The binder covers a largely hydrophobic surface on a FeoA family protein from Halanaerobium, where a leucine-rich loop runs into a short helix beside a strand and a second helix. Structures and verdicts alike are computed: they express how good an interface is predicted to be, and no experiment supports them.

The target sequence: MQLQKKLSLKNIPENSEAEILYVPEHSLLAPLGLRKGKKIKILSSQAWNGPLVVEIEGRQIALAKDIAKDILVRHEVLTHAAI

The starting binder, a nanobody: QVQLQESGGGLVQAGGSLRLSCAASGNISSIDTMGWYRQAPGKEREFVAGIADTVTSYADSVKGRFTISRDNAKNTVYLQMNSLKPEDTAVYYCAALSLSRGKQYWGQGTQVTVSS

Predicted starting complex, target first:
Amino acid sequence: MQLQKKLSLKNIPENSEAEILYVPEHSLLAPLGLRKGKKIKILSSQAWNGPLVVEIEGRQIALAKDIAKDILVRHEVLTHAAI
Amino acid sequence: QVQLQESGGGLVQAGGSLRLSCAASGNISSIDTMGWYRQAPGKEREFVAGIADTVTSYADSVKGRFTISRDNAKNTVYLQMNSLKPEDTAVYYCAALSLSRGKQYWGQGTQVTVSS
Repeated sequence: MQLQKKLSLKNIPENSEAEILYVPEHSLLAPLGLRKGKKIKILSSQAWNGPLVVEIEGRQIALAKDIAKDILVRHEVLTHAAI
Repeated sequence: QVQLQESGGGLVQAGGSLRLSCAASGNISSIDTMGWYRQAPGKEREFVAGIADTVTSYADSVKGRFTISRDNAKNTVYLQMNSLKPEDTAVYYCAALSLSRGKQYWGQGTQVTVSS
């Protein structure tokens, strides 16, 4: 039944793509292009609790996991096997 | 540690203008976005405007009336508020976001009151 889940961006594996479903409504993320409906790719996810490196609209952004946890995404099943 | 100091609030008649300022100090090298939120009595705090580098974003209710700008030499952002309405009455809070640190910093707020 469930093939794609609403997940926190914090938990999306490296080399995965996701679509942003929710960004906190009063967040200063909007000028950075982090908006509902945008595609985002996780380029790097550091085990030492460092920031995620993501790509959105051709830009690479370092994003702390504490911020990423509040961004909800639809995860593409294709990256499921990378775990 | 980041400190945000707002100024410029006050009482103004409907149709008037006001400019808010927010000076940032402390460990500000990692700040990506600065902007403004507001909270009217009995309502939740809401986003008003933000600026990251040269890209701006506004709440629909203020588009065309408010302009956010930034003076990087002074580490200060401004909110020019024109054509003010009684509905704009609120405490306005400066905010700053560090993506890499995972923190959003807040000023103490400045009152804006628009009389009809």

Numbering runs sequentially along each chain, with no antibody scheme. Each step mutates the baseline, the best design so far. Residues belong to the binder unless identified as the target's.

## Step 1: Positions 50, 98 and 99

In CDR3, Leu99 nestles against the target's Leu32, Leu63 and Ile67 and shares a backbone hydrogen bond with its Ala64. Gly50 grazes the target's Leu28 and Pro31, and Ser98 its Ile67. What do G50P, S98H and L99D do together?

The calculation disfavors them, and the binder can no longer be placed reliably. Burying aspartate among hydrophobic side chains is probably costly, though the other mutations may share the blame.

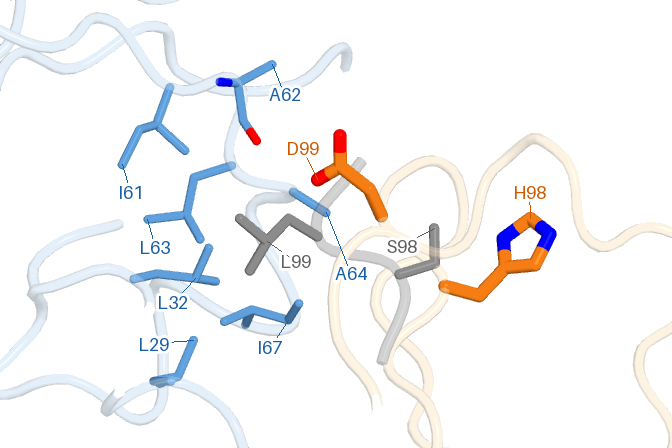
L99D and S98H, laid onto the baseline's pose near the target's Leu32, Leu63 and Ile67, with old side chains gray, new ones orange and target residues blue. Each close-up shows one of several predicted models, with close polar atoms joined by dashes; the discussion ignores those that don't recur across predictions.

## Step 2: Positions 33, 52 and 99

Thr33 in CDR1 hydrogen-bonds to the backbone of the target's Leu28 and rests against that residue and Pro31. Ala52 in CDR2 meets the target's Pro31 and Leu32, and Leu99 sits in its hydrophobic patch. How do T33W, A52I and L99F fare?

They are computed to be unfavorable, with no dependable binding geometry. All three add bulk where the surfaces already meet, so crowding is a plausible cause.

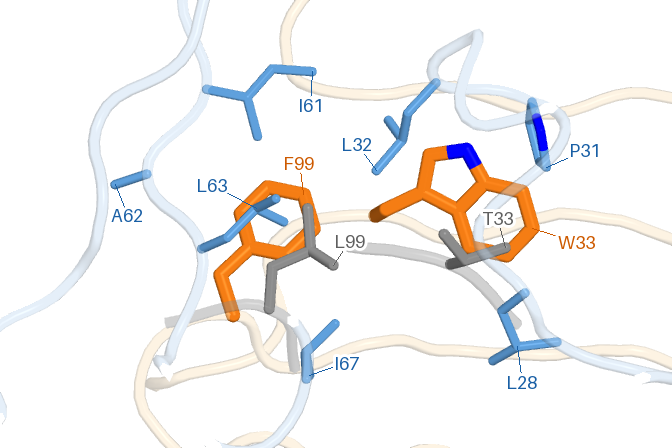
L99F and T33W with the target's Leu28, Pro31, Leu32 and Leu63.

## Step 3: Positions 52 and 57

Ala52 and Ser57 both lie on the target's short helix, the first at Pro31 and Leu32, the second at Ala30 and Pro31. What follows from A52S and S57D?

The calculation is essentially indifferent, and the baseline stays. Both new residues keep the old contacts, suggesting that these sites tolerate small polar groups. Elsewhere, Asp32 reaches the target's Leu32 while Phe47 leaves its His26.

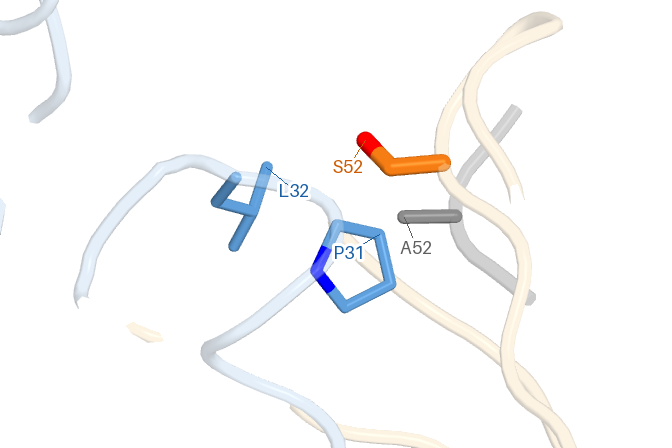
A52S beside the target's Pro31 and Leu32.

## Step 4: Positions 55 and 99

Val55 leans on the target's Pro31, and Leu99 spans its Leu32, Leu63 and Ile67. What happens with V55N and L99V?

This pair is favored by the calculation and becomes the baseline. Asn55 stays against the target's Pro31 and adds a hydrogen bond to its backbone. Val99 keeps the target's Leu63 and the backbone bond to its Ala64. Asp32 gains the target's Leu32, while Tyr37 loses its grip on the target's Ser27 and its packing against His26. The new bond or an easier fit for valine could explain the gain.

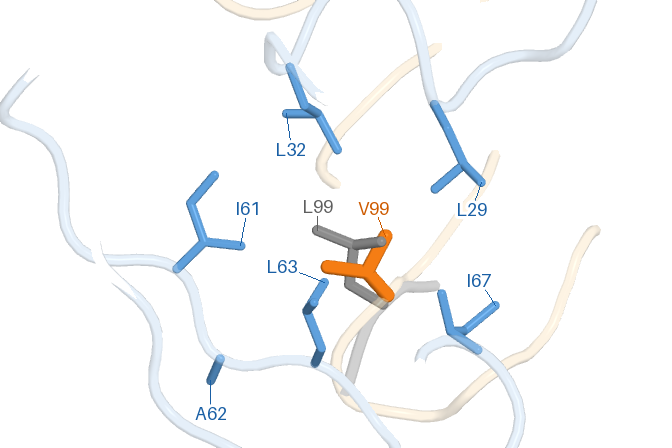
L99V among the target's Leu32, Leu63 and Ile67.

## Step 5: Positions 35 and 101

Gly35 only brushes the target's Leu28, and Arg101 its Ala64. Where do G35A and R101T lead?

The result is computed to be unfavorable. Ala35 does press against the target's Leu28, but Phe47 loses that leucine and Thr33 loses the target's Pro31. Thr101 remains peripheral. The added methyl group may nudge the target away from better contacts.

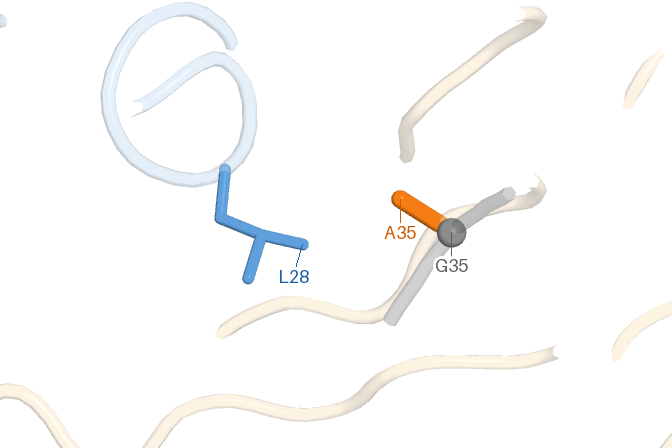
G35A next to the target's Leu28.

## Step 6: Positions 96 and 100

Ala96 lies just within reach of the target's Leu28, and Ser100 skims its Ala62 and Ala64. What comes of A96F and S100P?

The calculation disfavors the pair. Phe96 finds no lasting partner, Pro100 stays marginal, and Asn55 loses its packing against the target's Pro31. Proline may constrain CDR3 awkwardly, but the contacts explain little.

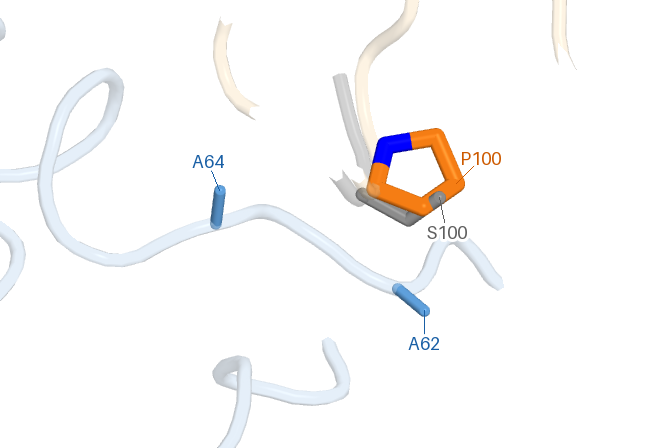
S100P near the target's Ala62 and Ala64.

## Step 7: Positions 35, 97 and 101

Leu97 rests against the target's Leu28 and Leu29, while Gly35 and Arg101 make only glancing contact with its Leu28 and Ala64, respectively. How does the design respond to G35S, L97M and R101L?

It is strongly disfavored, and its placement becomes uncertain. Methionine may fit the leucines less snugly. As in step 5, positions 35 and 101 change together, so their effects cannot be separated.

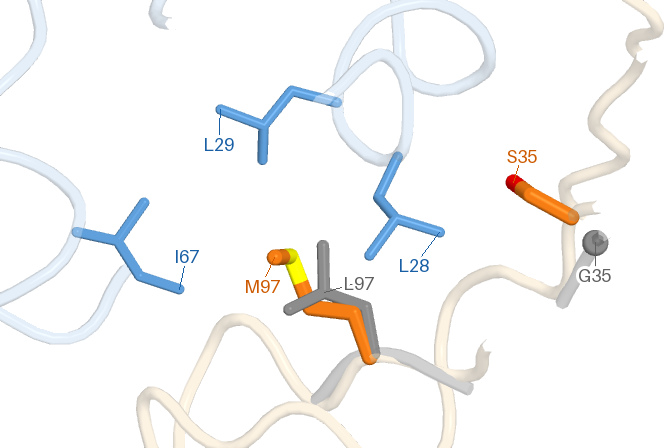
L97M and G35S with the target's Leu28, Leu29 and Ile67.

## Step 8: Positions 33 and 99

Thr33 donates its hydrogen bond to the backbone of the target's Leu28, and Val99 sits against the target's Leu63. What about T33I with V99E?

These are computed to be highly unfavorable, leaving no trustworthy arrangement of the complex. Glutamate brings charge to a hydrophobic site, and isoleucine may be too large for position 33.

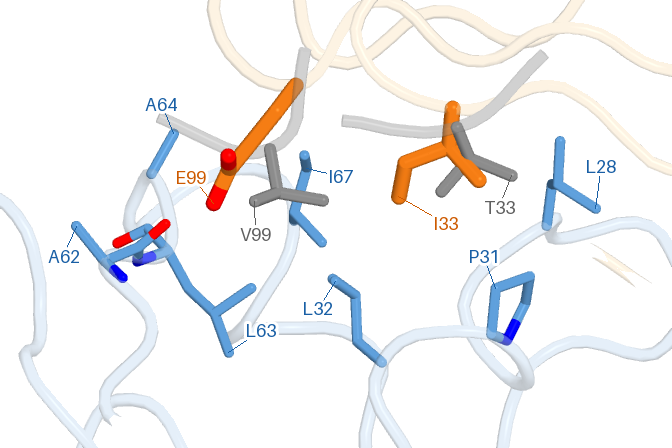
V99E and T33I with the target's Leu28, Pro31, Leu32 and Leu63.

## Step 9: Positions 52, 57 and 99

Ala52 and Ser57 flank the target's Pro31, and Val99 contacts its Leu63 and Ala64. What is the effect of A52L, S57R and V99D?

The calculation weighs heavily against them and cannot settle the binder on the target. Once again an acid occupies position 99, and the longer CDR2 side chains may also crowd the helix.

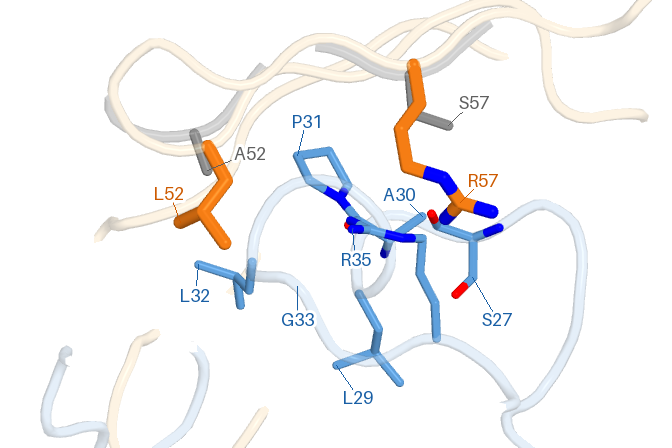
S57R and A52L, laid onto the baseline's pose, near the target's Ala30, Pro31, Leu32 and Arg35.

## Step 10: Positions 52, 96 and 98

Ala52 touches the target's Pro31 and Leu32, Ala96 grazes its Leu28, and Ser98 has no consistent partner. What do A52S, A96L and S98N bring?

They are computed to be favorable, and all three are carried forward. Ser52 hydrogen-bonds to the backbone of the target's Pro31, while Leu96 and Asn98 make only faint contact. Tyr37 gains a bond to the backbone of the target's Leu28, Leu97 reaches its Ile67, and Thr33 shifts its packing from the target's Leu28 to Leu32. The serine's bond may help, but it did not form in step 3, so context probably matters.

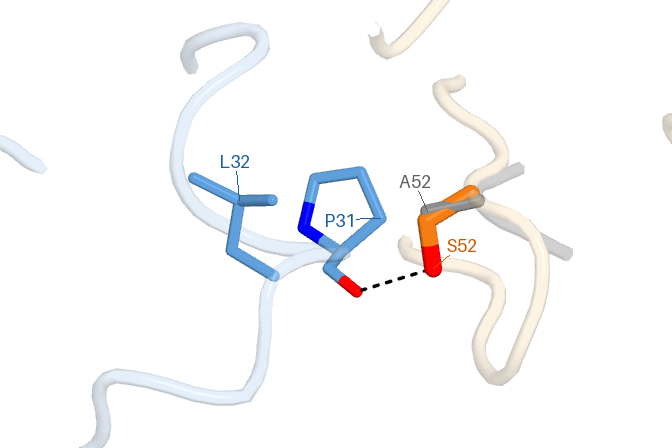
A52S against the target's Pro31 and Leu32.

## Step 11: Positions 52, 53 and 102

Ser52 now bonds to the target's Pro31, Asp53 forms a salt bridge with its Arg59, and Gly102 skirts its Ala64 and Ile67. How do S52R, D53N and G102L turn out?

The calculation disfavors them sharply, with no credible docking. Removing the acid and adding an arginine beside it could turn attraction to the target's Arg59 into repulsion.

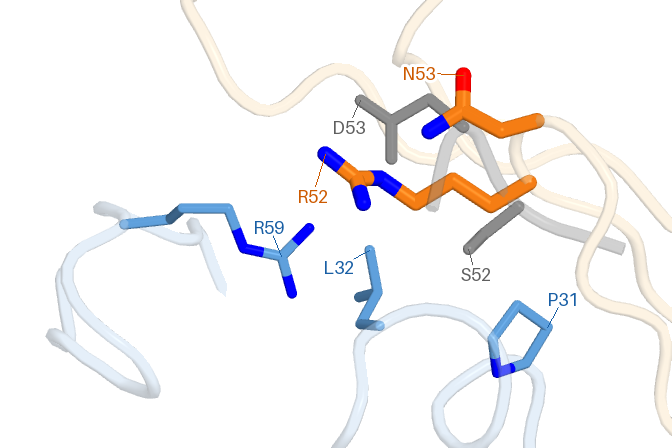
S52R and D53N with the target's Pro31, Leu32 and Arg59.

## Step 12: Positions 51 and 101

Ile51 is at the fringe of the target's Pro31, and Arg101 at the fringe of its Ala64. What happens under I51P and R101H?

The pair is computed to be very unfavorable, and the binder's position is left unresolved. Such light contacts cannot explain this. Proline lacks a backbone amide hydrogen and may distort the strand leading into CDR2.

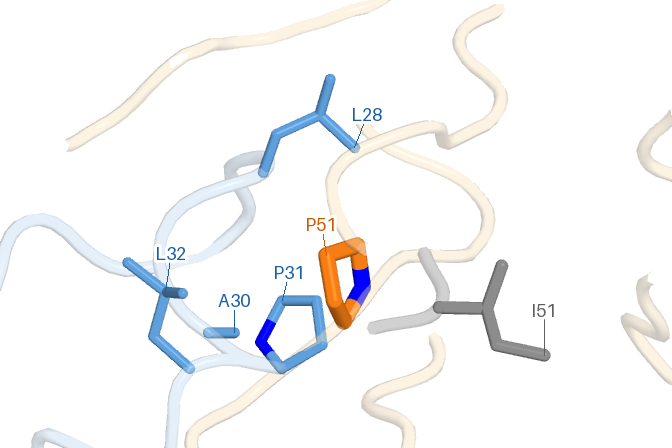
I51P, laid onto the baseline's pose, near the target's Leu28, Ala30, Pro31 and Leu32.

## Step 13: Positions 33 and 99

Thr33 bonds to the target's Leu28 and touches its Pro31 and Leu32, while Val99 by now meets both its Leu32 and Leu63. What do T33S and V99L yield?

The calculation disfavors this variant. Ser33 keeps the hydrogen bond but loses the target's Pro31. Leu99 regains the target's Ile67 just as Leu97 loses it. Threonine's methyl group may be missed, and the longer leucine may simply displace its neighbor.

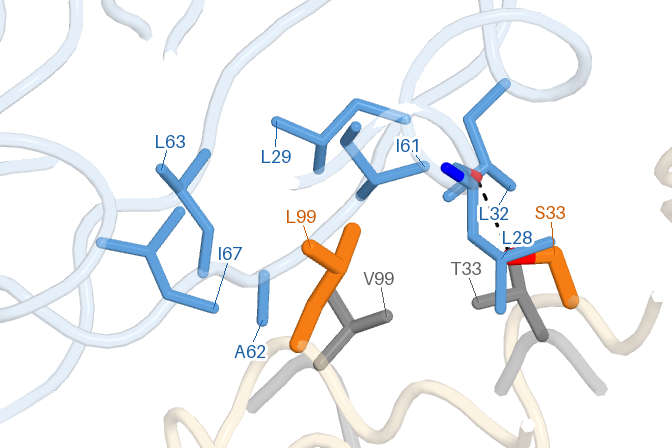
V99L and T33S with the target's Leu28, Leu32, Leu63 and Ile67.

## Step 14: Positions 33 and 57

Thr33 still holds the backbone of the target's Leu28, and Ser57 touches only its Ala30. What is the verdict on T33V and S57D?

Both enter the baseline, as the pair is favored by the calculation. Val33 gives up the hydrogen bond but contacts the target's Leu28, Pro31 and Leu32 together, and Asp57 meets its Ala30 and Pro31. Tyr37 and Phe47 gain hydrogen bonds with the target's His26, though Tyr37's bond to its Leu28 goes. Valine has threonine's shape without the hydroxyl, which probably suits this oily site, although Asp57 may contribute too.

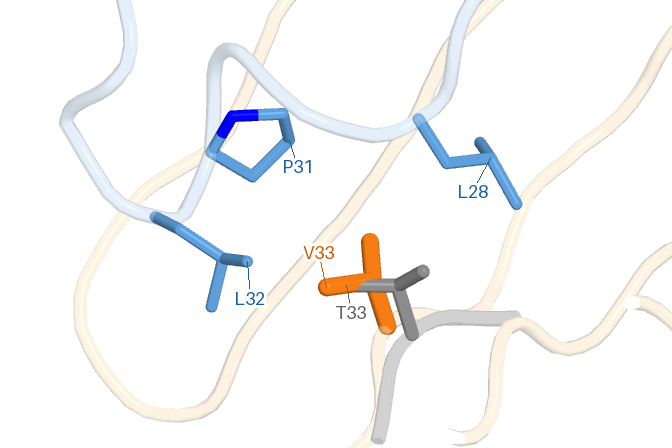
T33V with the target's Leu28, Pro31 and Leu32.

## Step 15: Positions 34, 55 and 95

Asn55 lies against the target's Pro31, while Met34 and Ala95 scarcely reach its Leu28. How are M34L, N55F and A95W received?

They are strongly disfavored, and no reliable complex emerges. Positions 34 and 95 probably support the nanobody's own fold, where tryptophan would be hard to accommodate, and phenylalanine may crowd the target's helix.

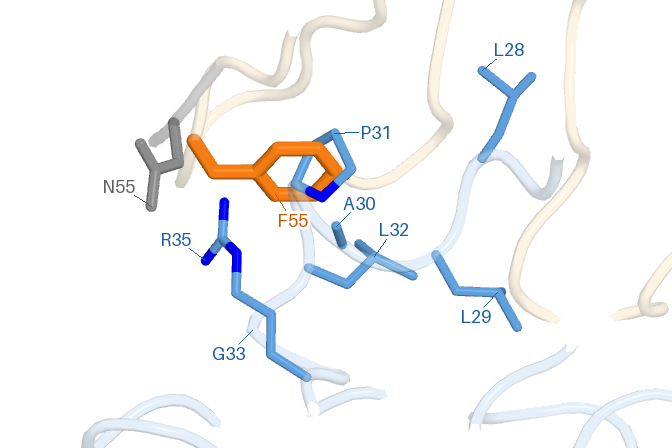
N55F, laid onto the baseline's pose, near the target's Ala30, Pro31, Leu32 and Arg35.

## Step 16: Positions 33, 52 and 55

Val33, Ser52 and Asn55 surround the target's Pro31, with the serine bonded to its backbone. What results from V33I, S52R and N55Q?

The set is computed to be markedly unfavorable, and the binding mode dissolves into uncertainty. Every side chain grows longer, reinforcing the impression that there is little room around this proline.

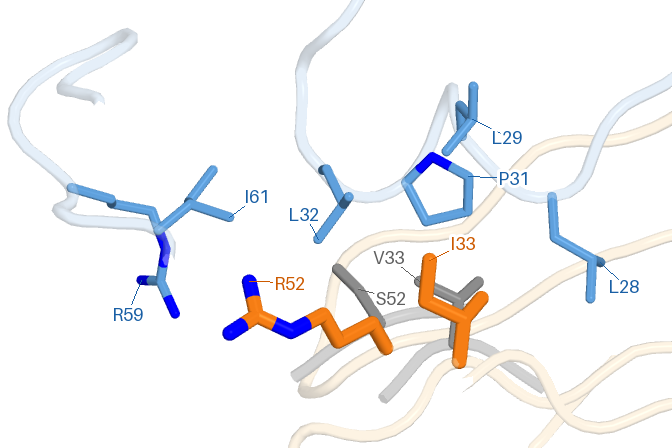
V33I and S52R with the target's Leu28, Pro31, Leu32 and Arg59.

## Step 17: Positions 54 and 95

Thr54 lies along the target's Arg59 and hydrogen-bonds to it, and Ala95 grazes the target's Leu28. What changes with T54L and A95L?

The calculation disfavors them by a wide margin. Leu54 still touches the arginine but cannot make the hydrogen bond, and Leu95 now presses on the target's Leu28. The lost polar partner, strain from bulk at position 95, or both may be responsible.

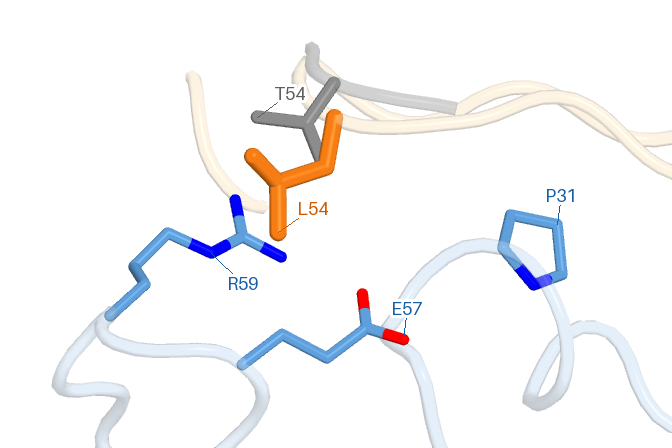
T54L with the target's Pro31, Glu57 and Arg59.

## Step 18: Positions 33 and 100

Val33 contacts the target's Leu28, Pro31 and Leu32, and Ser100 now rests on its Ala62. Where do V33A and S100T leave the design?

They are computed to be unfavorable. Thr100 adds hydrogen bonds to the backbone of the target's Ala62 and reaches its Pro51, but Ala33 loses the target's Pro31. Phe47 also loses its bond to the target's His26, and Leu97 trades the target's Ile67 for Leu29. Gains at the rim apparently fail to offset a looser center.

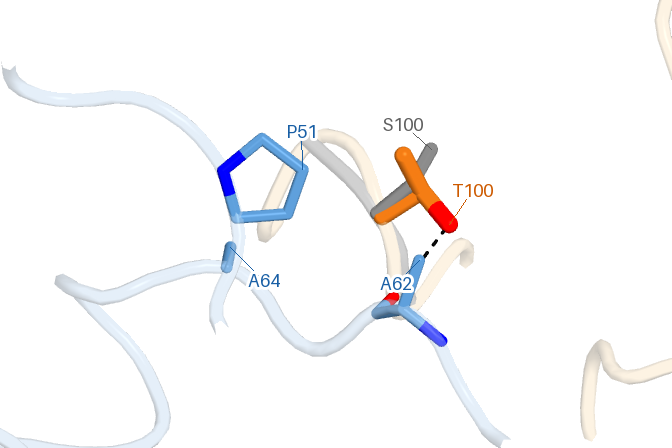
S100T with the target's Pro51, Ala62 and Ala64.

## What the target asks of a binder

The best design comes from step 14 and carries T33V, A52S, V55N, S57D, A96L, S98N and L99V. The calculation strongly favors it over the start and models its interface with confidence.

Its sequence: QVQLQESGGGLVQAGGSLRLSCAASGNISSIDVMGWYRQAPGKEREFVAGISDTNTDYADSVKGRFTISRDNAKNTVYLQMNSLKPEDTAVYYCALLNVSRGKQYWGQGTQVTVSS

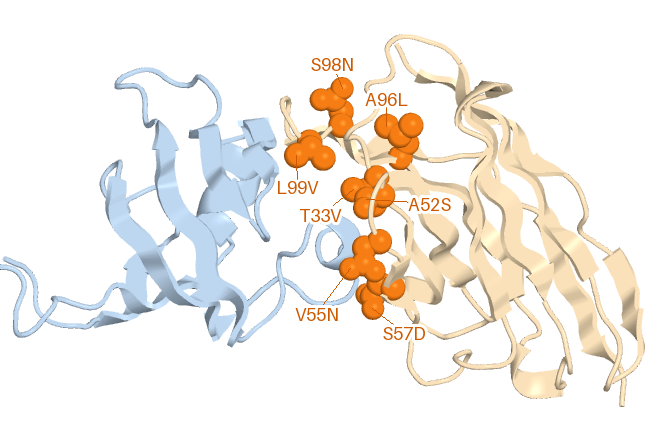
The whole final complex, with the target pale blue, the binder pale orange and side chains that differ from the start as orange spheres.

Because the mutations came in groups, these lessons are inferences. The predictions favor a hydrophobic center of moderate size: Val33 against the target's Leu28, Pro31 and Leu32, Leu97 against its Leu28 and Ile67, and Val99 against its Leu32 and Leu63, with a backbone bond to its Ala64. The framework aromatics Tyr37 and Phe47, never mutated, cover the target's His26 and Leu28.

Around that center, the predictions favor compact polar side chains. Ser52, Asn55 and Asp57 line the target's Pro31, while Asp53 and Thr54 offer its Arg59 a negative charge and a hydrogen bond.

They disfavor designs with an acid at position 99, bulk at 52, 55 or 95, proline at 50, 51 or 100, a side chain at 35, or anything clearly larger or smaller than valine at 33. On this surface, a close fit is predicted to matter more than added contact.